# Designing a nanobody against the chaperone NapD

The target is the bacterial chaperone NapD: MDISGLIIDTQEGAMDRVAAAVAALDGVEILRTVEPSRLLALVEADGIDPSMQLTEQIWAIPGVAAINLTCHYHDVEGDDDRRAGGAASLVDRIAPGRR

The starting binder is a 125-residue nanobody: QVQLQESGGGLVQAGGSLRLSCAASGRTYSIFSSGWFRKAPGKEREFVAAINLIDGTTYYADSVKGRFAFSRDNAKNTVYLQMNSLKPEDTAVYYCVASDALYRDLSTPSRYDYWGQGTQVTVSS

A model of the two together, with the target as the first chain:
């Protein structure tokens, strides 16, 4: 399980188009928009490779100028030092008003 | 966060080769870009090479294109700069850089959050 918080910067005038394309991706949710050209998105995937594939698809959207990882949760097989409430706690930190 | 450690620098004759390594430690799973800059005495920092770690695309300064090659080993969290056909003007301290952000222009120093301490490359004639 892999969850990433991304800040997506758009070119001027592209925010609505980029937001629509981002929202169409399976496993990606827009948490909020910040005018004039910034999106906060959550990428949830079943592993690092599918997560990077979604991130690559976001990068390929016309009008995306930059992406920045703000937080990341990854559950490695055989790793049992995970914090209690891992994925839910991450969402609370990056989008506290969402629930 | 992320710490970067360069190695592989040294003294080499003109026309020779060196391979620089940059090993990343810490929370490395989220690095979106990496690269190399160099600083020669009396000159400003100069872009050398970068890689978009999301799609694997590599970029080079014109002065090194065709002579230097960027590569990575994801299992070791390490990137490499193979430097061939070295010239005295390649003499510099080489810095490994990385960022958890990705921009269309990877040649700007302010785009990188993490910097190594540098490794000296000296090319004698």
């Amino acid at each position: 399980m892999d969850i990433s918080g991304l800040i997506i910067d758009t070119q001027e005038g592209a925010m609505d188009r980029v937001a629509a394309a981002v929202a169409a991706l399976d496993g990606v949710e827009i948490l909020r928009t910040v005018e004039p050209s910034r999106l906060l998105a959550l990428v949830e995937a079943d592993g690092i490779d599918p997560s990077m594939q979604l991130t690559e698809q976001i990068w390929a959207i016309p009008g995306v100028a930059a992406i920045n990882l703000t937080c990341h949760y990854h559950d490695v097989e055989g790793d049992d030092d995970r914090r209690a409430g891992g994925a839910a706690s991450l969402v609370d930190r990056i989008a506290p008003g969402r629930r | 966060q992320v710490q970067l450690q360069e190695s592989g620098g040294g003294l080499v004759q003109a026309g020779g080769s060196l391979r620089l390594s940059c090993a990343a430690s810490g929370r490395t799973y989220s690095i979106f870009s990496s690269g190399w800059f160099r600083k020669a005495p009396g000159k400003e920092r100069e872009f050398v090479a970068a890689i978009n770690l999301i799609d694997g695309t590599t970029y080079y300064a014109d002065s090194v294109k065709g002579r230097f090659a960027f590569s990575r080993d994801n299992a070791k969290n390490t990137v490499y700069l193979q430097m061939n056909s070295l010239k005295p003007e390649d003499t510099a301290v080489y810095y490994c850089v990385a960022s958890d952000a990705l921009y269309r222009d990877l040649s700007t120093p302010s785009r990188y959050d993490y910097w190594g301490q540098g490794t000296q490359v000296t090319v004698s004639s």

Residues are numbered sequentially along each chain, without an antibody numbering scheme. All structures and binding effects here are computed rather than measured, and may be mistaken.

The nanobody sits across a target strand and a neighbouring helix. In its CDR3, Asp100 and Leu102 form backbone hydrogen bonds with strand residues Leu69 and Ile67, while Ala101 lies against Asn68, Tyr103 against Ala66 and Arg104 against the helix's Trp59. Its CDR2 meets the helix through Ile54 and Asp55. In CDR1, Phe32 covers the target's Leu6, Ile67 and Leu69, and Tyr29 rests on His72.

Each candidate is compared with the parent sequence, the best design so far.

## The loops around the strand and helix

Problem: What does Y103Q + R104L do in CDR3?

Solution: Predicted affinity is much lower, and no reliable pose emerges. The pair removes the ring on the target's Ala66, along with the arginine that hydrogen-bonds to the backbone of Trp59 and Val64. Leucine's side chain cannot donate such bonds, but either substitution could be responsible.

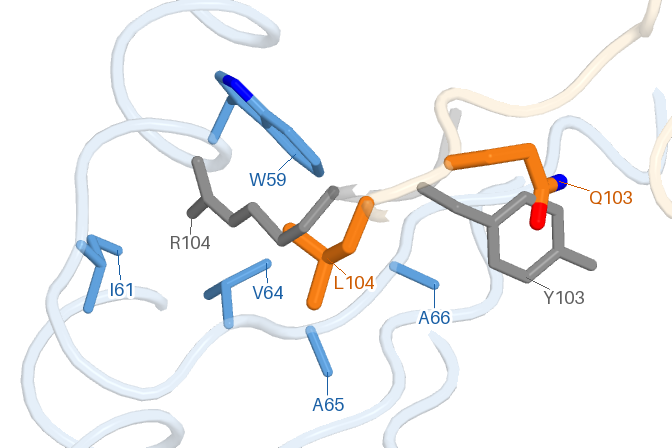
Y103Q + R104L overlaid on the parent's pose near Trp59, Val64 and Ala66, with old side chains gray, new ones orange and target residues blue. In every panel, a dashed line is a polar contact in that particular model; a bond that most other predictions lack is treated as absent in the text.

Problem: How does reversing a CDR2 charge with D55R fare?

Solution: It is predicted to be severely damaging. The binder's Asp55 lies against the target's Glu56, so a positive charge might seem attractive, yet the candidate cannot be placed with confidence. Arginine may be too long here.

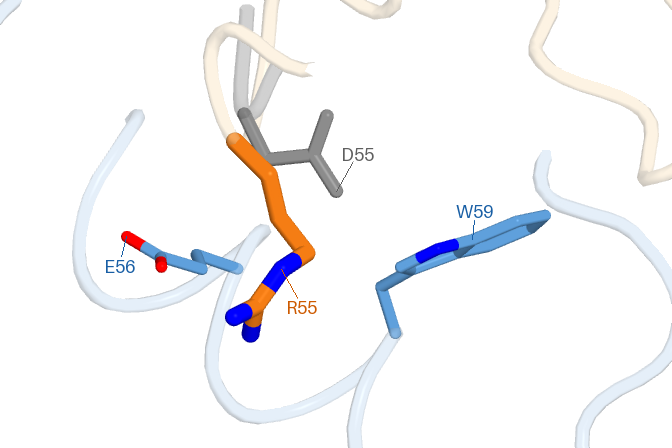
D55R beside the target's Glu56 and Trp59.

Problem: What follows from F32I + R104L, in CDR1 and CDR3?

Solution: Predicted affinity decreases sharply, leaving the pose uncertain. Isoleucine offers less surface than phenylalanine to the target's Leu6, Ile67 and Leu69, and the arginine's hydrogen bonds are again sacrificed. Neither substitution is tested alone.

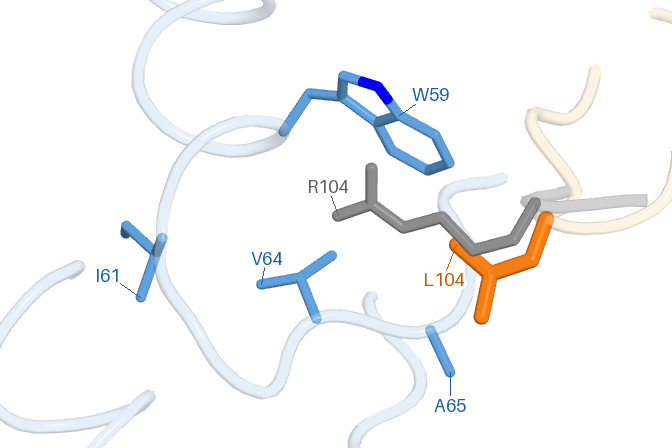
R104L overlaid on the parent's pose near Trp59 and Val64.

Problem: What about neutralizing a CDR3 charge with D100N?

Solution: Predicted affinity is higher, and this candidate becomes the parent sequence. Asn100 keeps the backbone hydrogen bond to the target's Leu69, while the binder's Phe32 gains contact with Met52 and Thr55. A neutral amide may be easier to bury than a carboxylate, letting the loops settle closer.

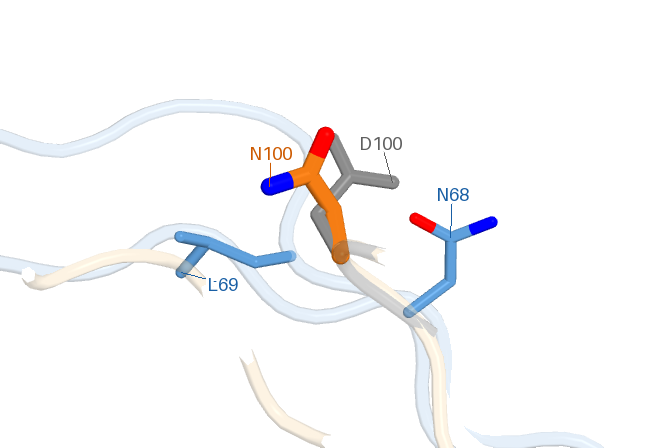
D100N beside the target's Asn68 and Leu69.

Problem: How does I54V, one carbon smaller, affect CDR2?

Solution: It is predicted to stabilize the complex and is carried forward. Val54 still rests on the target's Thr55 and Glu56 but gives up Ile67. The contacts do not explain the gain, though a compact nonpolar group may fit the helix more comfortably.

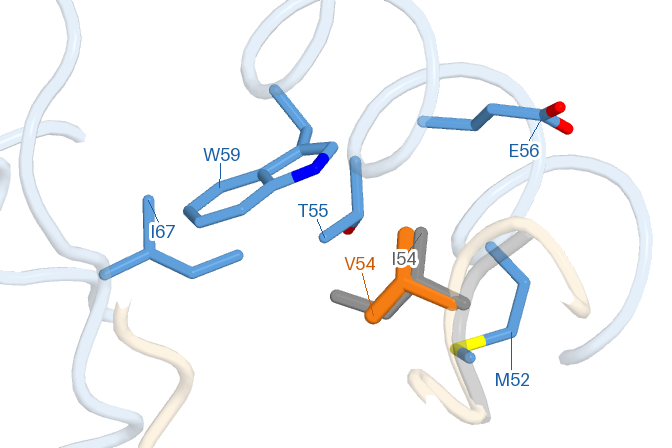
I54V near the target's Thr55, Glu56 and Ile67.

## CDR3 along the strand

Problem: What happens with L102K + Y103A?

Solution: The pair is predicted to destabilize the complex greatly, and gives no dependable pose. Lysine brings a charge where leucine lies against the target's nonpolar Trp59 and Ile67, and alanine removes the ring over Ala66. Both plausibly contribute.

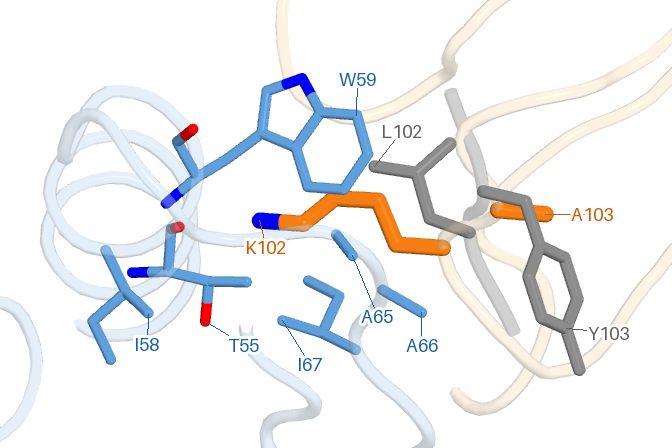
L102K + Y103A overlaid on the parent's pose near Trp59, Ala66 and Ile67.

Problem: What is the effect of Y103R?

Solution: Predicted affinity is lower. Arg103 still reaches the target's Ala66, but the binder's neighbouring Arg104 loses contact with Ala65. A flexible, charged chain probably covers this small nonpolar patch less well than a flat ring.

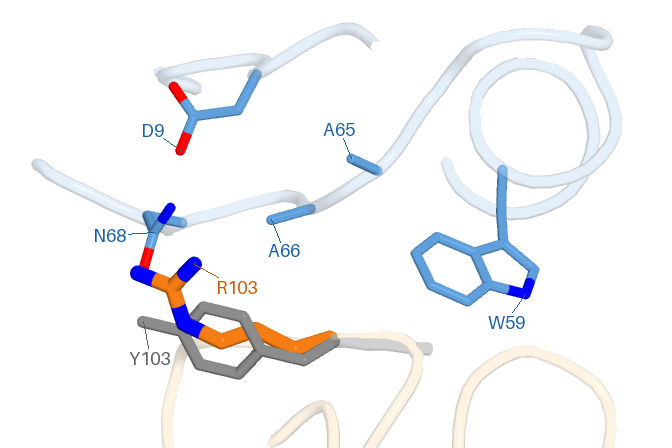
Y103R near the target's Ala65, Ala66 and Asn68.

## CDR2 against the helix

Problem: What does removing a side chain with D55G do?

Solution: Predicted affinity decreases steeply. Gly55 hardly reaches the target's Glu56, and although the binder's Val54 picks up Met52, its Phe32 loses Ile67. Aspartate may help hold the loop in a shape that glycine leaves too flexible.

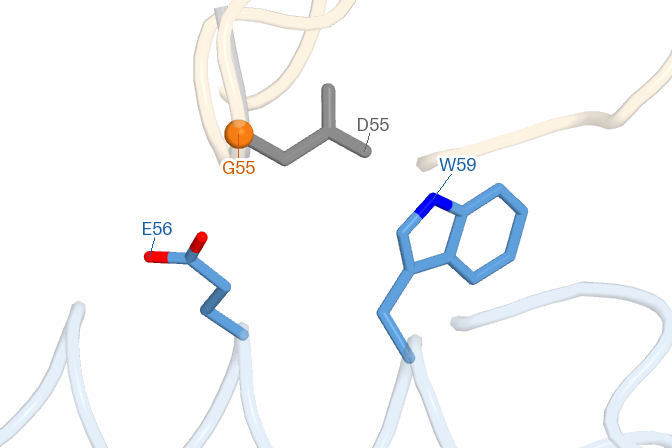
D55G beside the target's Glu56 and Trp59.

Problem: How does an aromatic ring fare in D55F?

Solution: It is predicted to be very damaging, and no credible pose is found. A bulky nonpolar ring is probably a poor replacement for a short polar group next to the target's charged Glu56.

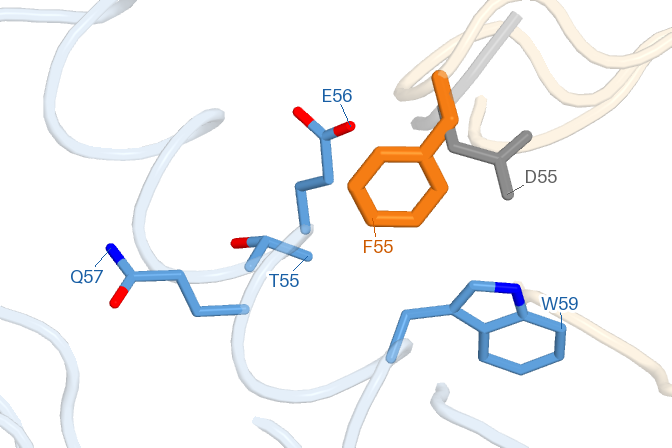
D55F overlaid on the parent's pose near Thr55, Glu56 and Trp59.

Problem: And D55Y, whose ring carries a hydroxyl?

Solution: Predicted affinity is far lower, with the binding mode unresolved. One polar group does not rescue a ring beside the target's Glu56. Taken together, the substitutions at binder position 55 suggest a need for something both short and polar.

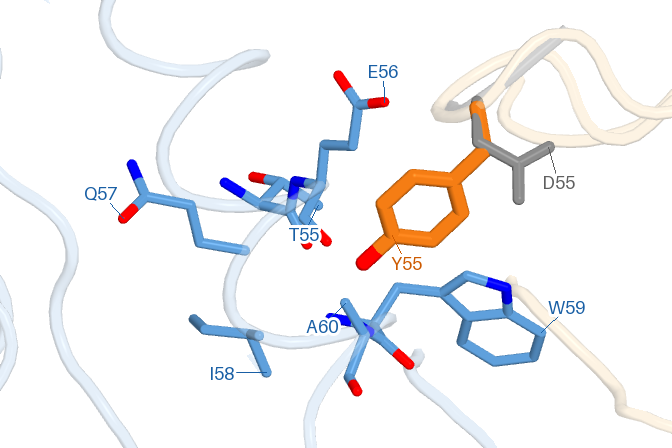
D55Y overlaid on the parent's pose near Glu56, Trp59 and Ala60.

Problem: What does V54H do one position earlier?

Solution: It is predicted to destabilize the complex severely, and the model finds no convincing placement. Histidine is larger and more polar than valine, and may fit badly against the target's Thr55 and Glu56.

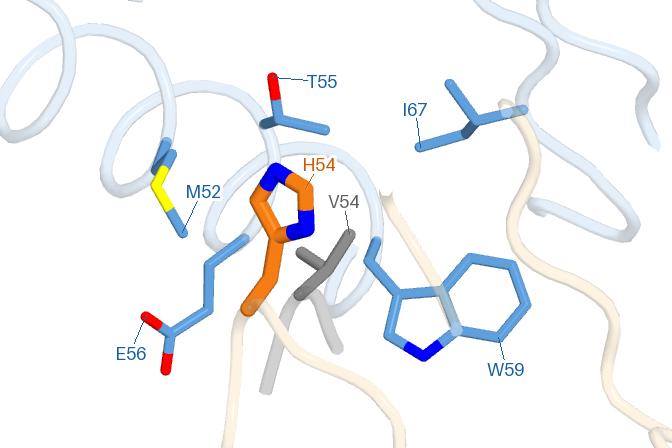
V54H near the target's Met52, Thr55 and Glu56.

## Side chains near Trp59 and Ile67

Problem: How does L102N fare in CDR3?

Solution: Predicted affinity is much lower, with no trustworthy pose. Asparagine is close to leucine in size, but would set a polar amide against the target's Trp59 and Ile67. This suggests that backbone pairing needs support from a nonpolar side chain.

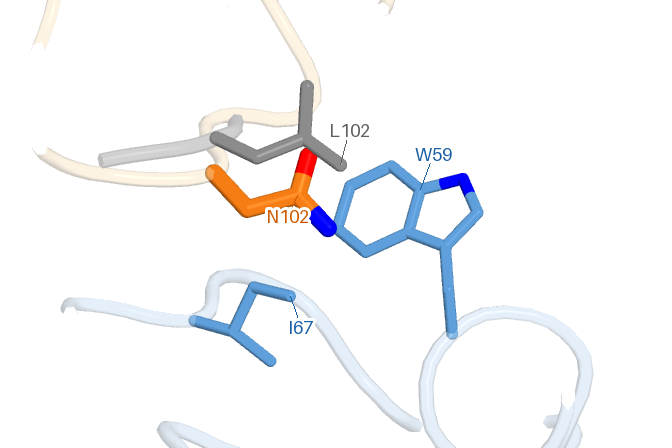
L102N overlaid on the parent's pose beside Trp59 and Ile67.

Problem: What comes of V54N in CDR2?

Solution: Predicted affinity decreases greatly, and the pose is again uncertain. Asparagine is smaller than histidine, so bulk alone seems an unlikely explanation for both losses. The binder apparently needs a nonpolar group against the target's Thr55 and Glu56.

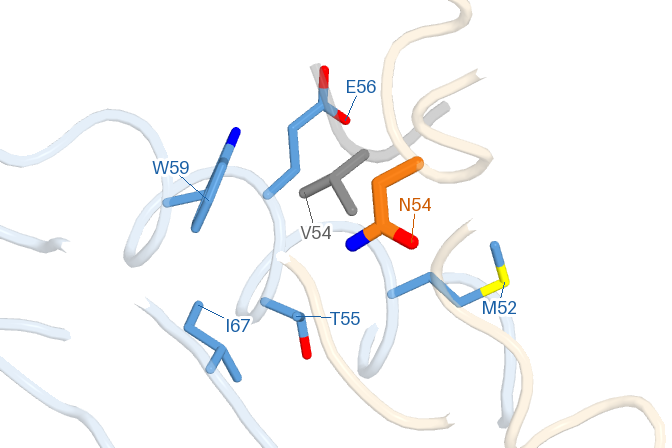
V54N near the target's Thr55, Glu56 and Ile67.

Problem: What does trimming two leucines with L53A + L102V do?

Solution: The pair is predicted to be advantageous and joins the parent sequence. Binder residue 53 only grazes the target's Met52, before and after. Val102 keeps its Trp59 contact and its backbone bond to Ile67, though it no longer packs against that residue. The binder's Asp55 now meets Trp59 and hydrogen-bonds to it. Smaller side chains may let CDR2 approach the tryptophan, but neither substitution can be credited alone.

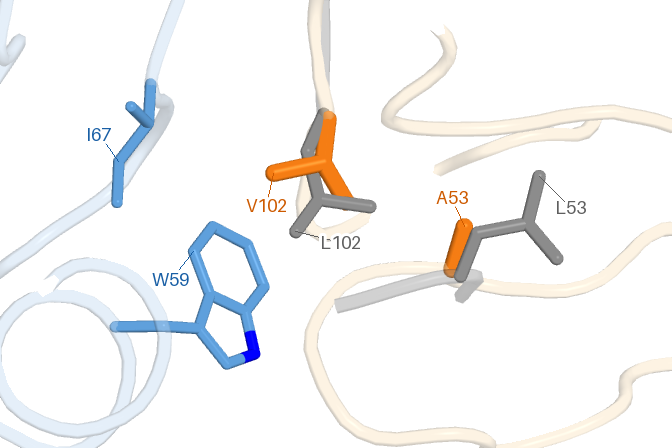
L53A + L102V, with the target's Trp59 and Ile67.

## The contacts at Ala66 and His72

Problem: What is the result of Y103G in CDR3?

Solution: It is predicted to be highly damaging, and yields no reliable pose. Glycine leaves no side chain to cover the target's Ala66 and may loosen the loop. With the arginine result, this suggests that the ring itself matters.

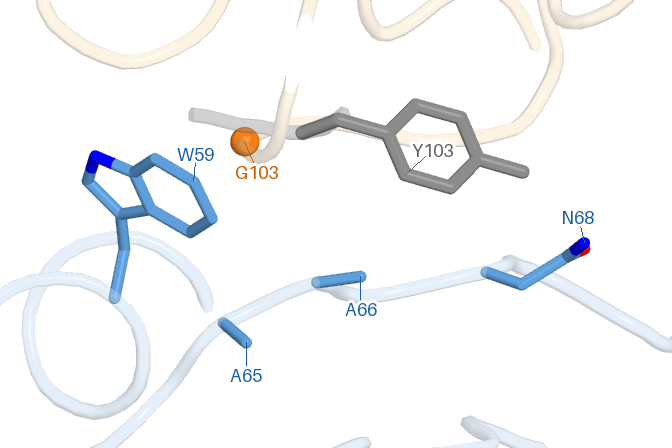
Y103G overlaid on the parent's pose near Ala65, Ala66 and Asn68.

Problem: How does Y29F + Y103R fare across CDR1 and CDR3?

Solution: Predicted affinity is far lower. Phe29 still rests on the target's His72 and Arg103 on Ala66, so the contacts do not account for the drop. Y103R alone lowers predicted affinity in an earlier parent sequence; losing the hydroxyl at position 29 may add to that.

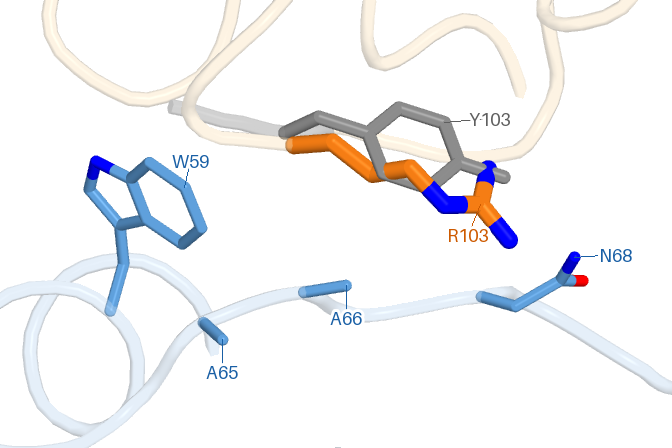
Y103R near the target's Trp59, Ala66 and Asn68.

Problem: What about Y29F + D55G, in CDR1 and CDR2?

Solution: This pair is predicted to destabilize the complex strongly. Phe29 keeps the target's His72 and the binder's Val102 gains Ile67, but Gly55 loses both the hydrogen bond and the packing with Trp59. D55G alone causes a large predicted loss earlier, so the effect of Y29F remains unclear.

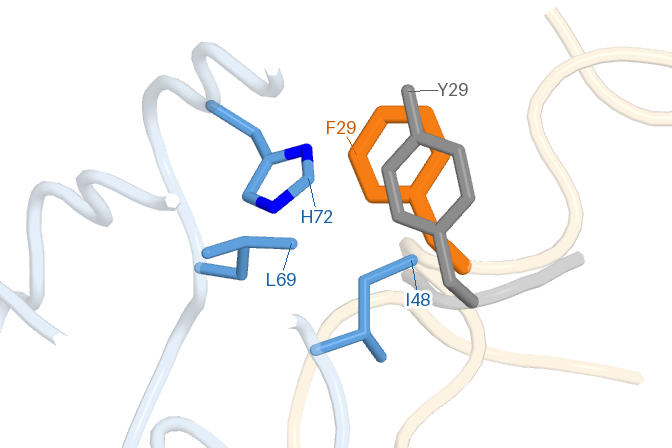
Y29F near the target's Ile48, Leu69 and His72.

## The whole interface

The best design carries L53A + I54V + D100N + L102V: QVQLQESGGGLVQAGGSLRLSCAASGRTYSIFSSGWFRKAPGKEREFVAAINAVDGTTYYADSVKGRFAFSRDNAKNTVYLQMNSLKPEDTAVYYCVASNAVYRDLSTPSRYDYWGQGTQVTVSS

Its predicted affinity is much higher than the starting design's, and its modelled interface is moderately confident.

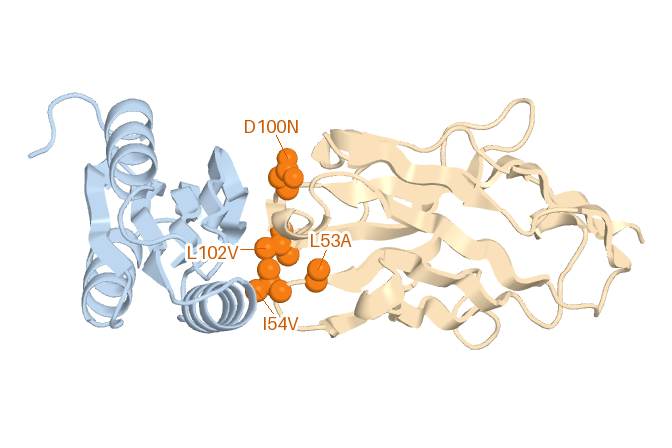
The final complex, with NapD pale blue, the nanobody pale orange and side chains that differ from the start as orange spheres.

The predictions favor a binder that pairs its backbone with the target's Ile67 and Leu69 while surrounding Trp59. Along that strand, they prefer neutral asparagine to aspartate at binder position 100, a nonpolar side chain such as valine at 102, and tyrosine at 103 over Ala66. Against the helix, they favor a small nonpolar residue at 54 and aspartate at 55, which can hydrogen-bond to Trp59. Alanine at 53 is supported only together with Val102.

The favored design also keeps Arg104 bonded to the backbone of Trp59 and Val64, Phe32 on the largely nonpolar patch between strand and helix, and Tyr29 on His72, although these three binder residues are only ever replaced in pairs with another substitution. The predictions argue against polar side chains at 54 and 102, against glycine, arginine or aromatic rings at 55, and against giving up the ring at 103.